Mutating a 64-residue minibinder against a double zinc ribbon protein

The target is a double zinc ribbon, a protein in which small cysteine-bearing ribbons each hold a zinc ion; the chain used here may be only one part of the full protein. The binder is a three-helix minibinder of 64 residues. Mutations were made to it one set at a time, and each mutant was compared with the best design so far, called the baseline. All structures and outcomes here were computed: a score taken from a predicted complex, not a laboratory measurement, settled whether a mutant counted as better or worse.

Target sequence: MEKYVKYCPFCDKFYSRWDTLCAFCIRDLILYENWTRMKEREQYDWKAKTNPKRNISEIDKEHLKKIQLKATEFDTQYRADLEEKEHPKYVPKCPTCGSPDLEKIGTASKVLDVAFWGFASGKVKKTFHCKNCGYEW
Starting binder sequence: SERRRRLRMMMKELLRRLEADHFPPDIIALARYLLHEVENNPNVSLNESEELYYYVVSQYHQAQ

Modelled complex:
Amino acid sequence: MEKYVKYCPFCDKFYSRWDTLCAFCIRDLILYENWTRMKEREQYDWKAKTNPKRNISEIDKEHLKKIQLKATEFDTQYRADLEEKEHPKYVPKCPTCGSPDLEKIGTASKVLDVAFWGFASGKVKKTFHCKNCGYEW
Amino acid sequence: SERRRRLRMMMKELLRRLEADHFPPDIIALARYLLHEVENNPNVSLNESEELYYYVVSQYHQAQ
């Protein structure tokens, strides 16, 4: 059997033949070939009887509260990472001599570094080394 | 798996719509966290993730 395109008439979105539900409205998809063969009245009737497939009221409220707390914690970190990325310190400077010529001794795991690449690897805390005056912090 | 890939794609699009329509921050935070878990936690329950996905979808529809 050759491939068929799936379609959501409510969202006007196309899907692969393996998809069964629209990602936006959670309604059944229809083969696009079948949809285009329908007359306007048939299209109207099909839409009128096609409802979202999931009843959303069944989730455990206590479980939802726990998940929402984790989501809030994650969002707080996510926004902090974005703020550092959008407004980085212009140039980090040695606290002793003010030189911008700094080098990390090993790897400093900053929240910004983690957010920027999404896969920062270590939890190893390291110190900085000023290449101008030698001060380390 | 194909199920995880499809869920990830659906959650990405849901998040995009929530942000574009300026939904409440707690709903957007929930959607972003769920997407993060599906993308980065190999032990996440896909059944639970789908239930929460549809919960967020229901919030989107109620706001319309």

The starting binder was modelled against two neighboring parts of the target. One was a helix, where target residues H63, L64, I67, K70, A71, F74, D75 and Y78 offered a mostly greasy surface edged with charge. The other was a set of loops that included target residues D19, A23, F24, C25, I26 and I59. The binder's middle helix, with L30, R32, Y33 and H36, lay along the target helix. Its first helix reached the loops, and its third helix touched both parts.

The first mutant was L30V. L30 sat on the binder's middle helix, where its side chain packed against target A71. Predicted binding was greatly reduced, and the baseline stayed as it was. The model gave no trustworthy pose for V30, so its contacts cannot be read. Valine is nonpolar too but smaller, so it may have filled the space beside the target helix less well.

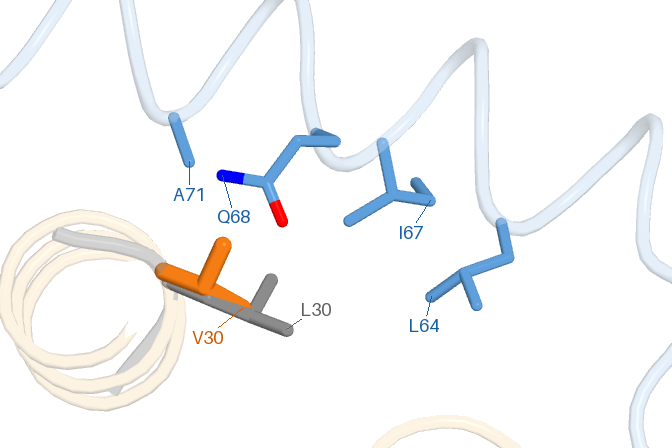
The L30V mutation, with the old side chain in gray, the new one in orange and target residues L64, I67, Q68 and A71 in blue. In every panel, a dashed line is a polar contact in that particular model; the discussion ignores those that don't recur across predictions.

The next mutant combined H36Q + E48D + Y55F. In the baseline, H36 packed on target F74, E48 hydrogen-bonded to and packed on target H63, and Y55 packed on target I59 and L64. By the score, this mutant was far inferior, and it was not kept. Its predicted pose was too uncertain to show what the new residues touched. Three mutations came together, so the loss cannot be assigned to any one of them.

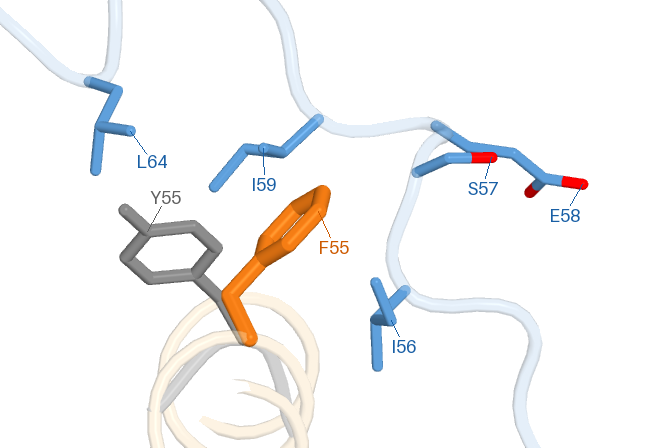
The Y55F mutation beside target residues I56, S57, E58, I59 and L64.

R17F changed a residue on the first helix. R17 had packed against target F24. Predicted binding was essentially unchanged, so the mutation was not carried forward. F17 still packed on F24, while the binder's H61 lost its contact with target C25. An aromatic ring can plausibly pack against a phenylalanine as well as the long arginine chain did, which would fit the even result.

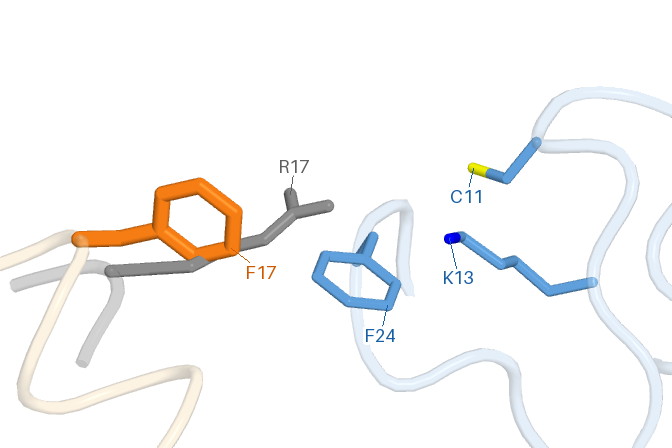
The R17F mutation near target residues C11, K13 and F24.

R32V came next, on the middle helix. R32 packed on target F74 and Y78 and formed a salt bridge with target D75, although it also sat near the like-charged target R79. The mutation was computed to be unfavorable, and the baseline was retained. No reliable placement emerged for V32. Valine has no charge with which to pair with D75, and that is a likely part of the loss.

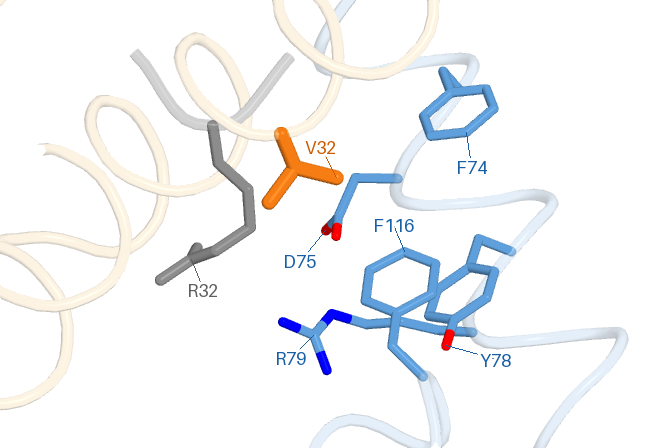
The R32V mutation near target residues F74, D75, Y78, R79 and F116.

Y33N tested the neighboring position. Y33 had the broadest contact on the middle helix, packing on target I67, K70, A71 and F74. The mutant was predicted to bind far worse, and Y33 remained in the baseline. The model could not settle on a pose for N33. Asparagine is small and polar, with no aromatic ring to cover this largely nonpolar patch, which probably counted against it.

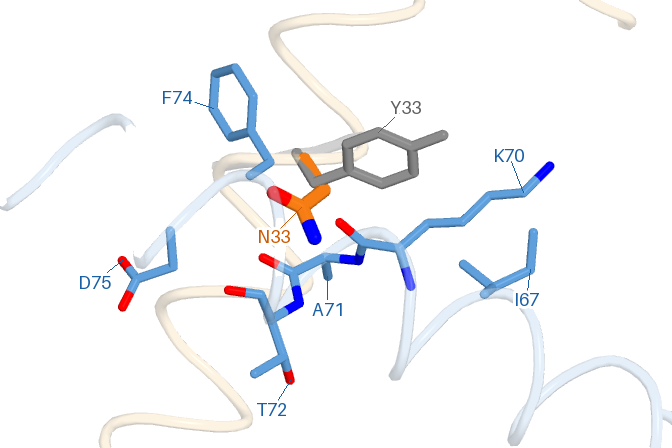
The Y33N mutation near target residues I67, K70, A71, T72, F74 and D75.

The following mutant carried D26S + E50D + L52M. D26 made a hydrogen bond to target Q68 through its backbone, E50 had no steady contact with the target, and L52 packed on target I67. The predicted effect was close to neutral, and none of the three mutations was adopted. S26 kept the backbone hydrogen bond, D50 still had no steady contact, and M52 still packed on I67, though H61 again lost C25. The changes to the residues at the interface were mild: the bond at position 26 does not come from the side chain, and methionine is nonpolar like leucine.

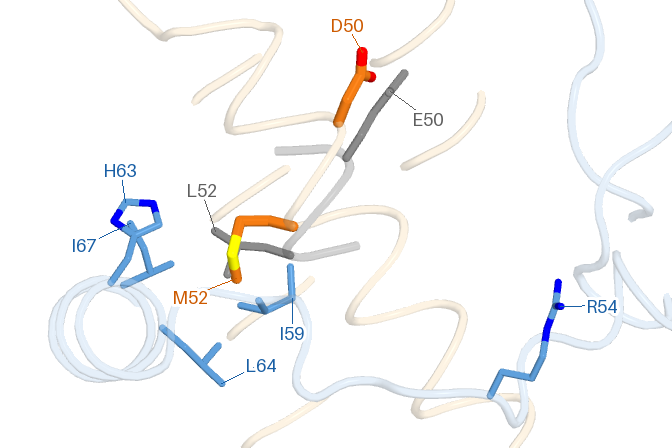
The L52M and E50D mutations near target residues R54, I59, H63, L64 and I67.

A29K placed a long, charged side chain on the middle helix, where A29 had packed on target D75. By the score, this mutant was about level with the baseline, which stayed in place. K29 still packed on D75, but L30 lost its contact with A71 and the binder's Y54 lost its contact with target I26. Lysine's positive charge is compatible with the acidic D75, which may have helped offset those losses.

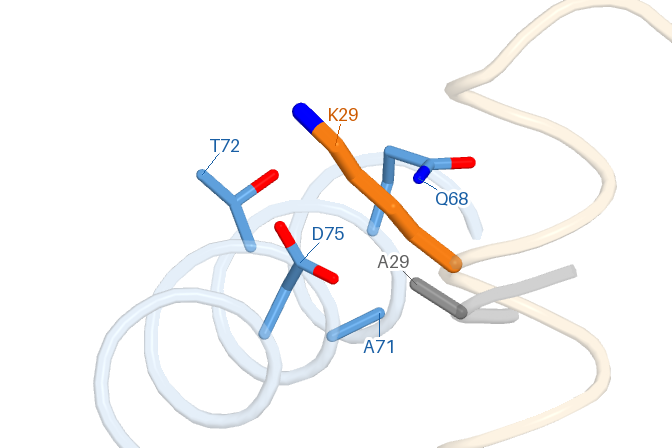
The A29K mutation near target residues Q68, A71, T72 and D75.

L30K returned to the position that packed on target A71, this time replacing leucine with a charged residue. Predicted binding was reduced, and L30 was kept. The pose of the mutant could not be trusted, so no new contact can be claimed. A charged lysine is a poor match for a nonpolar neighbor such as A71, and this probably contributed.

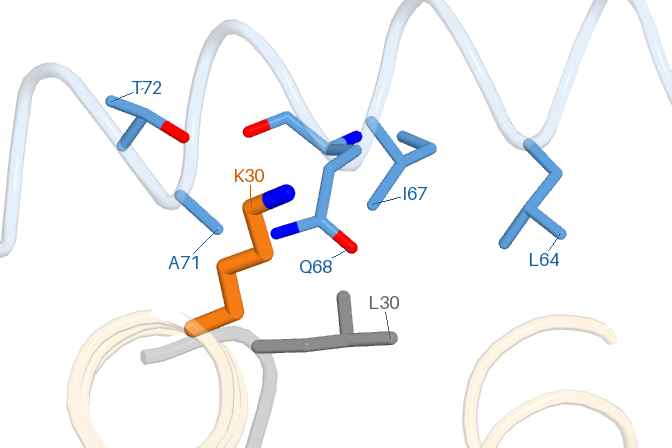
The L30K mutation near target residues L64, I67, Q68, A71 and T72.

H61Y changed a residue near the end of the third helix. H61 had packed on target C25. The predicted effect was positive, and the mutant became the new baseline. Y61 packed on target Y15 and F24, and the whole pose shifted. The binder's M9 gained a contact with target W18, while R6 lost its salt bridge with D19, M10 its contact with A23, and E13 its contact with F24. Tyrosine's larger aromatic ring probably suited the two aromatic target residues, although the shift in pose makes the gain hard to trace to that contact alone.

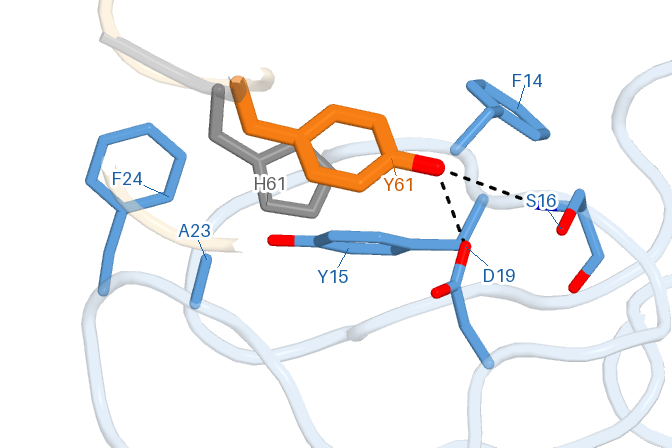
The H61Y mutation near target residues F14, Y15, S16, D19, A23 and F24.

Against this baseline, the next mutant joined E13D + R17H + A29G. In the shifted pose, E13 packed on target W18, R17 made only slight contact with target S16, and A29 packed on target D75. The mutant was strongly inferior by the score, and the baseline did not change. Its predicted interface was too uncertain for the new contacts to be described. All three side chains became smaller, but which of them mattered cannot be told from this combination.

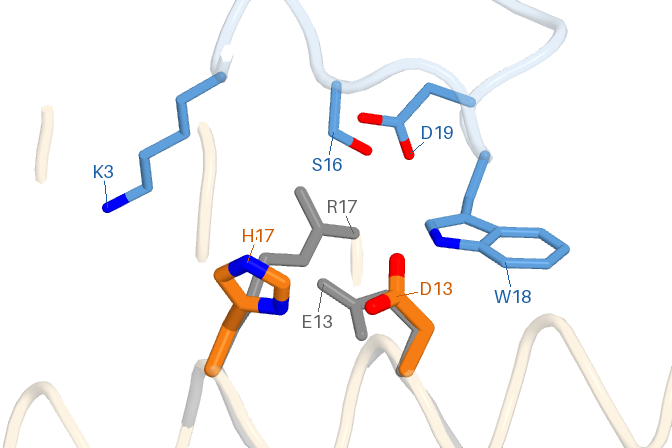
The R17H and E13D mutations near target residues K3, S16, W18 and D19.

D26H + L30Y + R32Q altered three positions on the middle helix. D26 supplied its backbone hydrogen bond to target Q68, L30 packed on A71, and R32 packed on F74 and Y78 while pairing with D75. The combination was computed to be highly unfavorable, and it was dropped. No dependable pose was produced. The mutant gave up the positive charge facing D75, as R32V had, but the result belongs to the three mutations jointly.

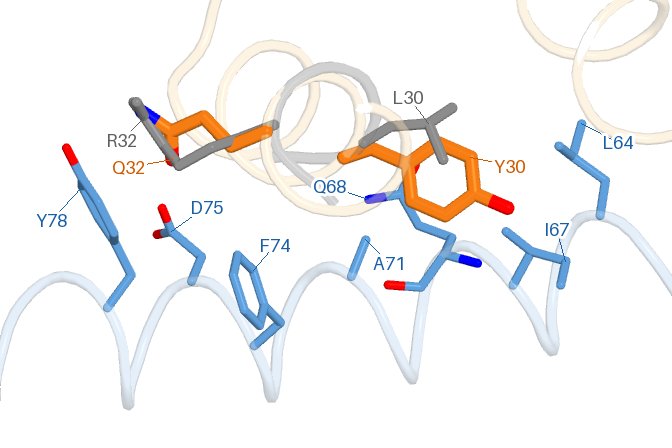
The L30Y and R32Q mutations near target residues L64, I67, Q68, A71, F74, D75 and Y78.

Y53V was made on the third helix, where Y53 had only a light contact with target D19 in the current baseline. The mutant was predicted to bind worse, so Y53 was kept. V53 had no steady contact with the target, and the pose moved. M9 lost W18 and Y61 lost Y15; the binder's V57 gained I26, and its E51 came close to the like-charged target E58. Valine has neither the ring nor the polar group of tyrosine, but the light contact at this position explains little by itself, and the wider shift may have mattered more.

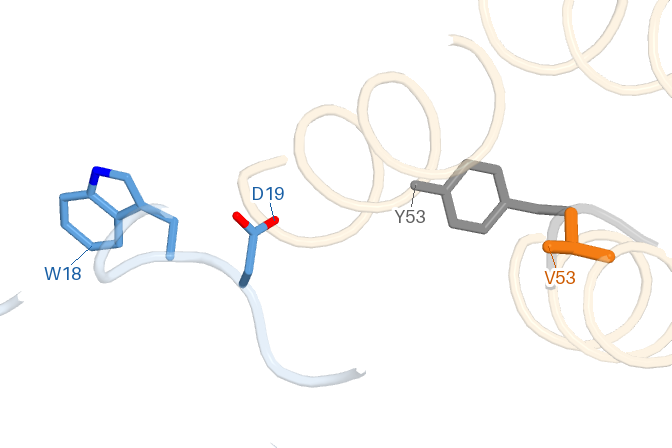
The Y53V mutation near target residues W18 and D19.

S58H altered another third-helix residue. S58 had just grazed target A23. Predicted binding was improved, and H58 joined H61Y in the baseline. H58 packed on target F24, although M9 lost its contact with W18. Histidine's aromatic ring probably offered F24 a better partner than the small serine could.

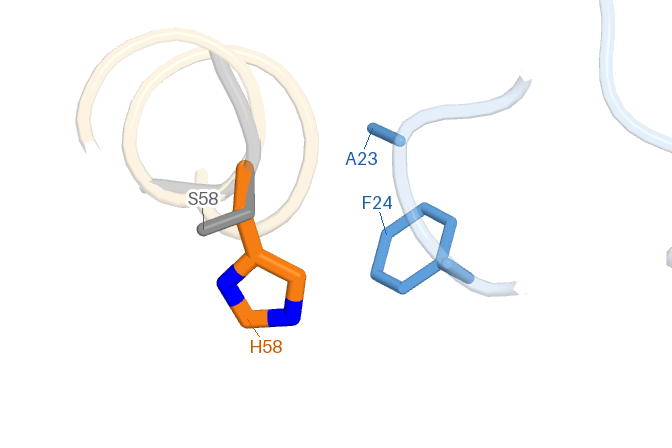
The S58H mutation near target residues A23 and F24.

The next mutant brought together D26N + E48D + E51R. D26 made its backbone hydrogen bond to target Q68, and E48 hydrogen-bonded to and packed on target H63. E51 packed on target I56, S57 and I59 and hydrogen-bonded to S57. The mutant was superior by the score, and all three mutations entered the baseline. N26 and D48 kept the contacts of the residues they replaced. R51 packed on target N55, I56 and I59, and its side chain hydrogen-bonded to the backbone of N55. The clearest change in contacts was at position 51, where a positive charge may also suit the nearby acidic E58, but no single mutation can be credited.

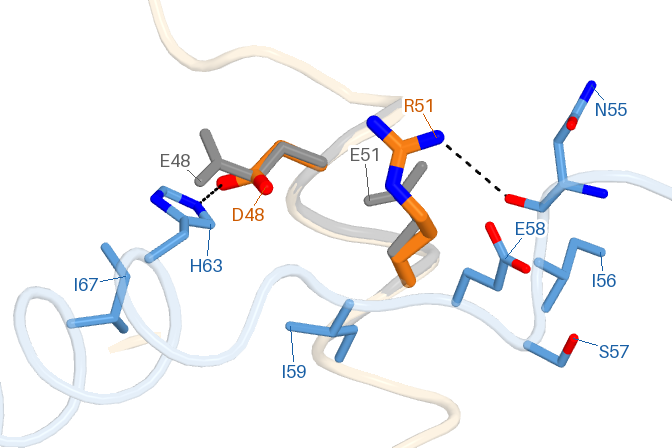
The E51R and E48D mutations near target residues N55, I56, S57, E58, I59, H63 and I67.

S45D lay in a binder loop, and S45 had no steady contact with the target. Predicted binding was unchanged, and serine was kept. D45 had no steady contact either, so an even result is unsurprising.

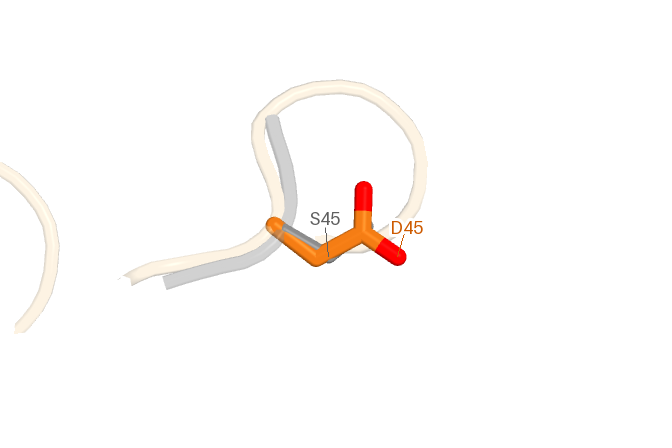
The S45D mutation, with no target residue close enough to be drawn.

V56A was made on the third helix, at a residue with no steady contact with the target. The predicted effect was negative, and V56 was retained. A56 also made no steady contact, while M9 regained W18 and A29 gained A71. These contacts do not explain the loss.

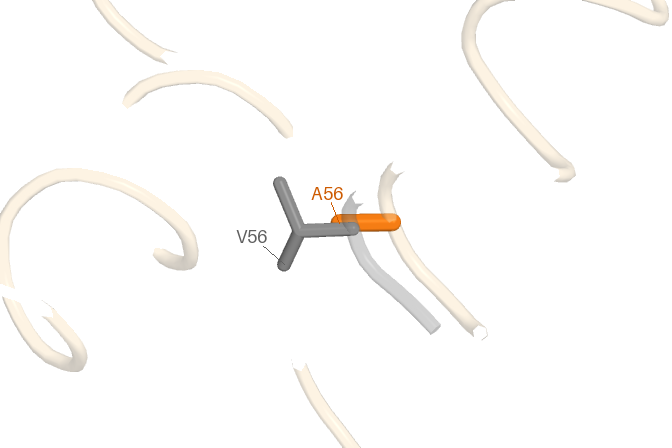
The V56A mutation, with no target residue close enough to be drawn.

S45D + V56A + Q62A combined both of those mutations with a third. S45 and V56 had no steady contact with the target, and Q62 only brushed target F24. The mutant was inferior by the score and was not adopted. D45 and A56 remained without steady contacts, and A62 still only brushed F24. M9 and M10 gained W18 and A29 gained A71, but R17 lost a salt bridge with D19, R51 lost its packing on N55, and Y61 lost a hydrogen bond to D19. V56A alone had also scored worse, so it may account for some of the loss; the effect of Q62A was never isolated.

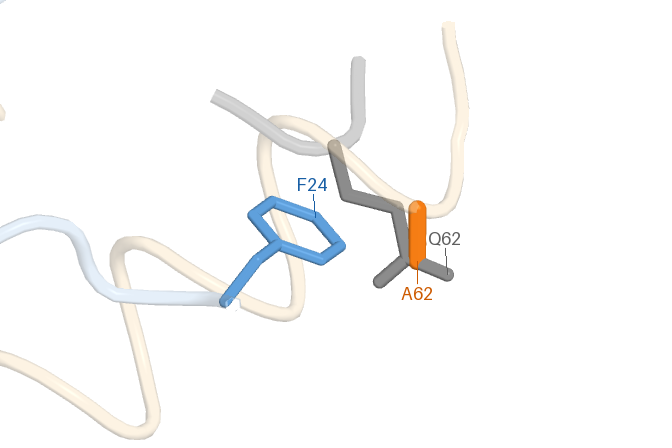
The Q62A mutation near target residue F24.

The best design was therefore the baseline carrying D26N, E48D, E51R, S58H and H61Y. It was predicted to bind far better than the starting design, with a confident modelled interface.

Final binder sequence: SERRRRLRMMMKELLRRLEADHFPPNIIALARYLLHEVENNPNVSLNDSERLYYYVVHQYYQAQ

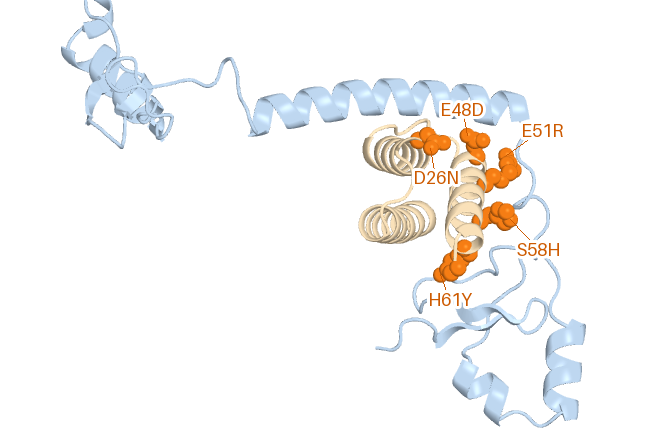
The whole final complex, with the target in pale blue, the binder in pale orange and the side chains that differ from the start shown as orange spheres.

What this target wants, according to the predictions, is a middle helix that fits its helix closely. At binder position 30 they favor leucine beside A71: valine and lysine each scored worse alone, and tyrosine appeared only in a losing combination. Position 33 favors a broad aromatic residue over I67, K70, A71 and F74. Position 32 favors a positive charge to pair with D75. At position 26 the contact with Q68 comes from the backbone, and aspartate, serine and asparagine all preserved it.

On the third helix, the predictions favor aromatic side chains near F24: tyrosine at position 61, which also packs on Y15, D19 and A23 in the final model, and histidine at position 58. Position 53 favors tyrosine over valine. Arginine at position 51 looks promising beside N55, I56 and I59, but it was tested only alongside other mutations. At position 48, glutamate and aspartate both contacted H63; aspartate appeared in one losing and one winning combination, so its own effect is unknown.

The predictions advise against trimming or charging L30, removing the ring at position 33, or removing the charge at position 32. They also advise against shortening V56, even though it does not steadily touch the target. Positions 17, 29 and 45 each tolerated one single mutation, to phenylalanine, lysine and aspartate respectively, without a clear gain. The first two were tested before the pose shifted, however, and in the final model R17 pairs with D19, so that tolerance may no longer hold there.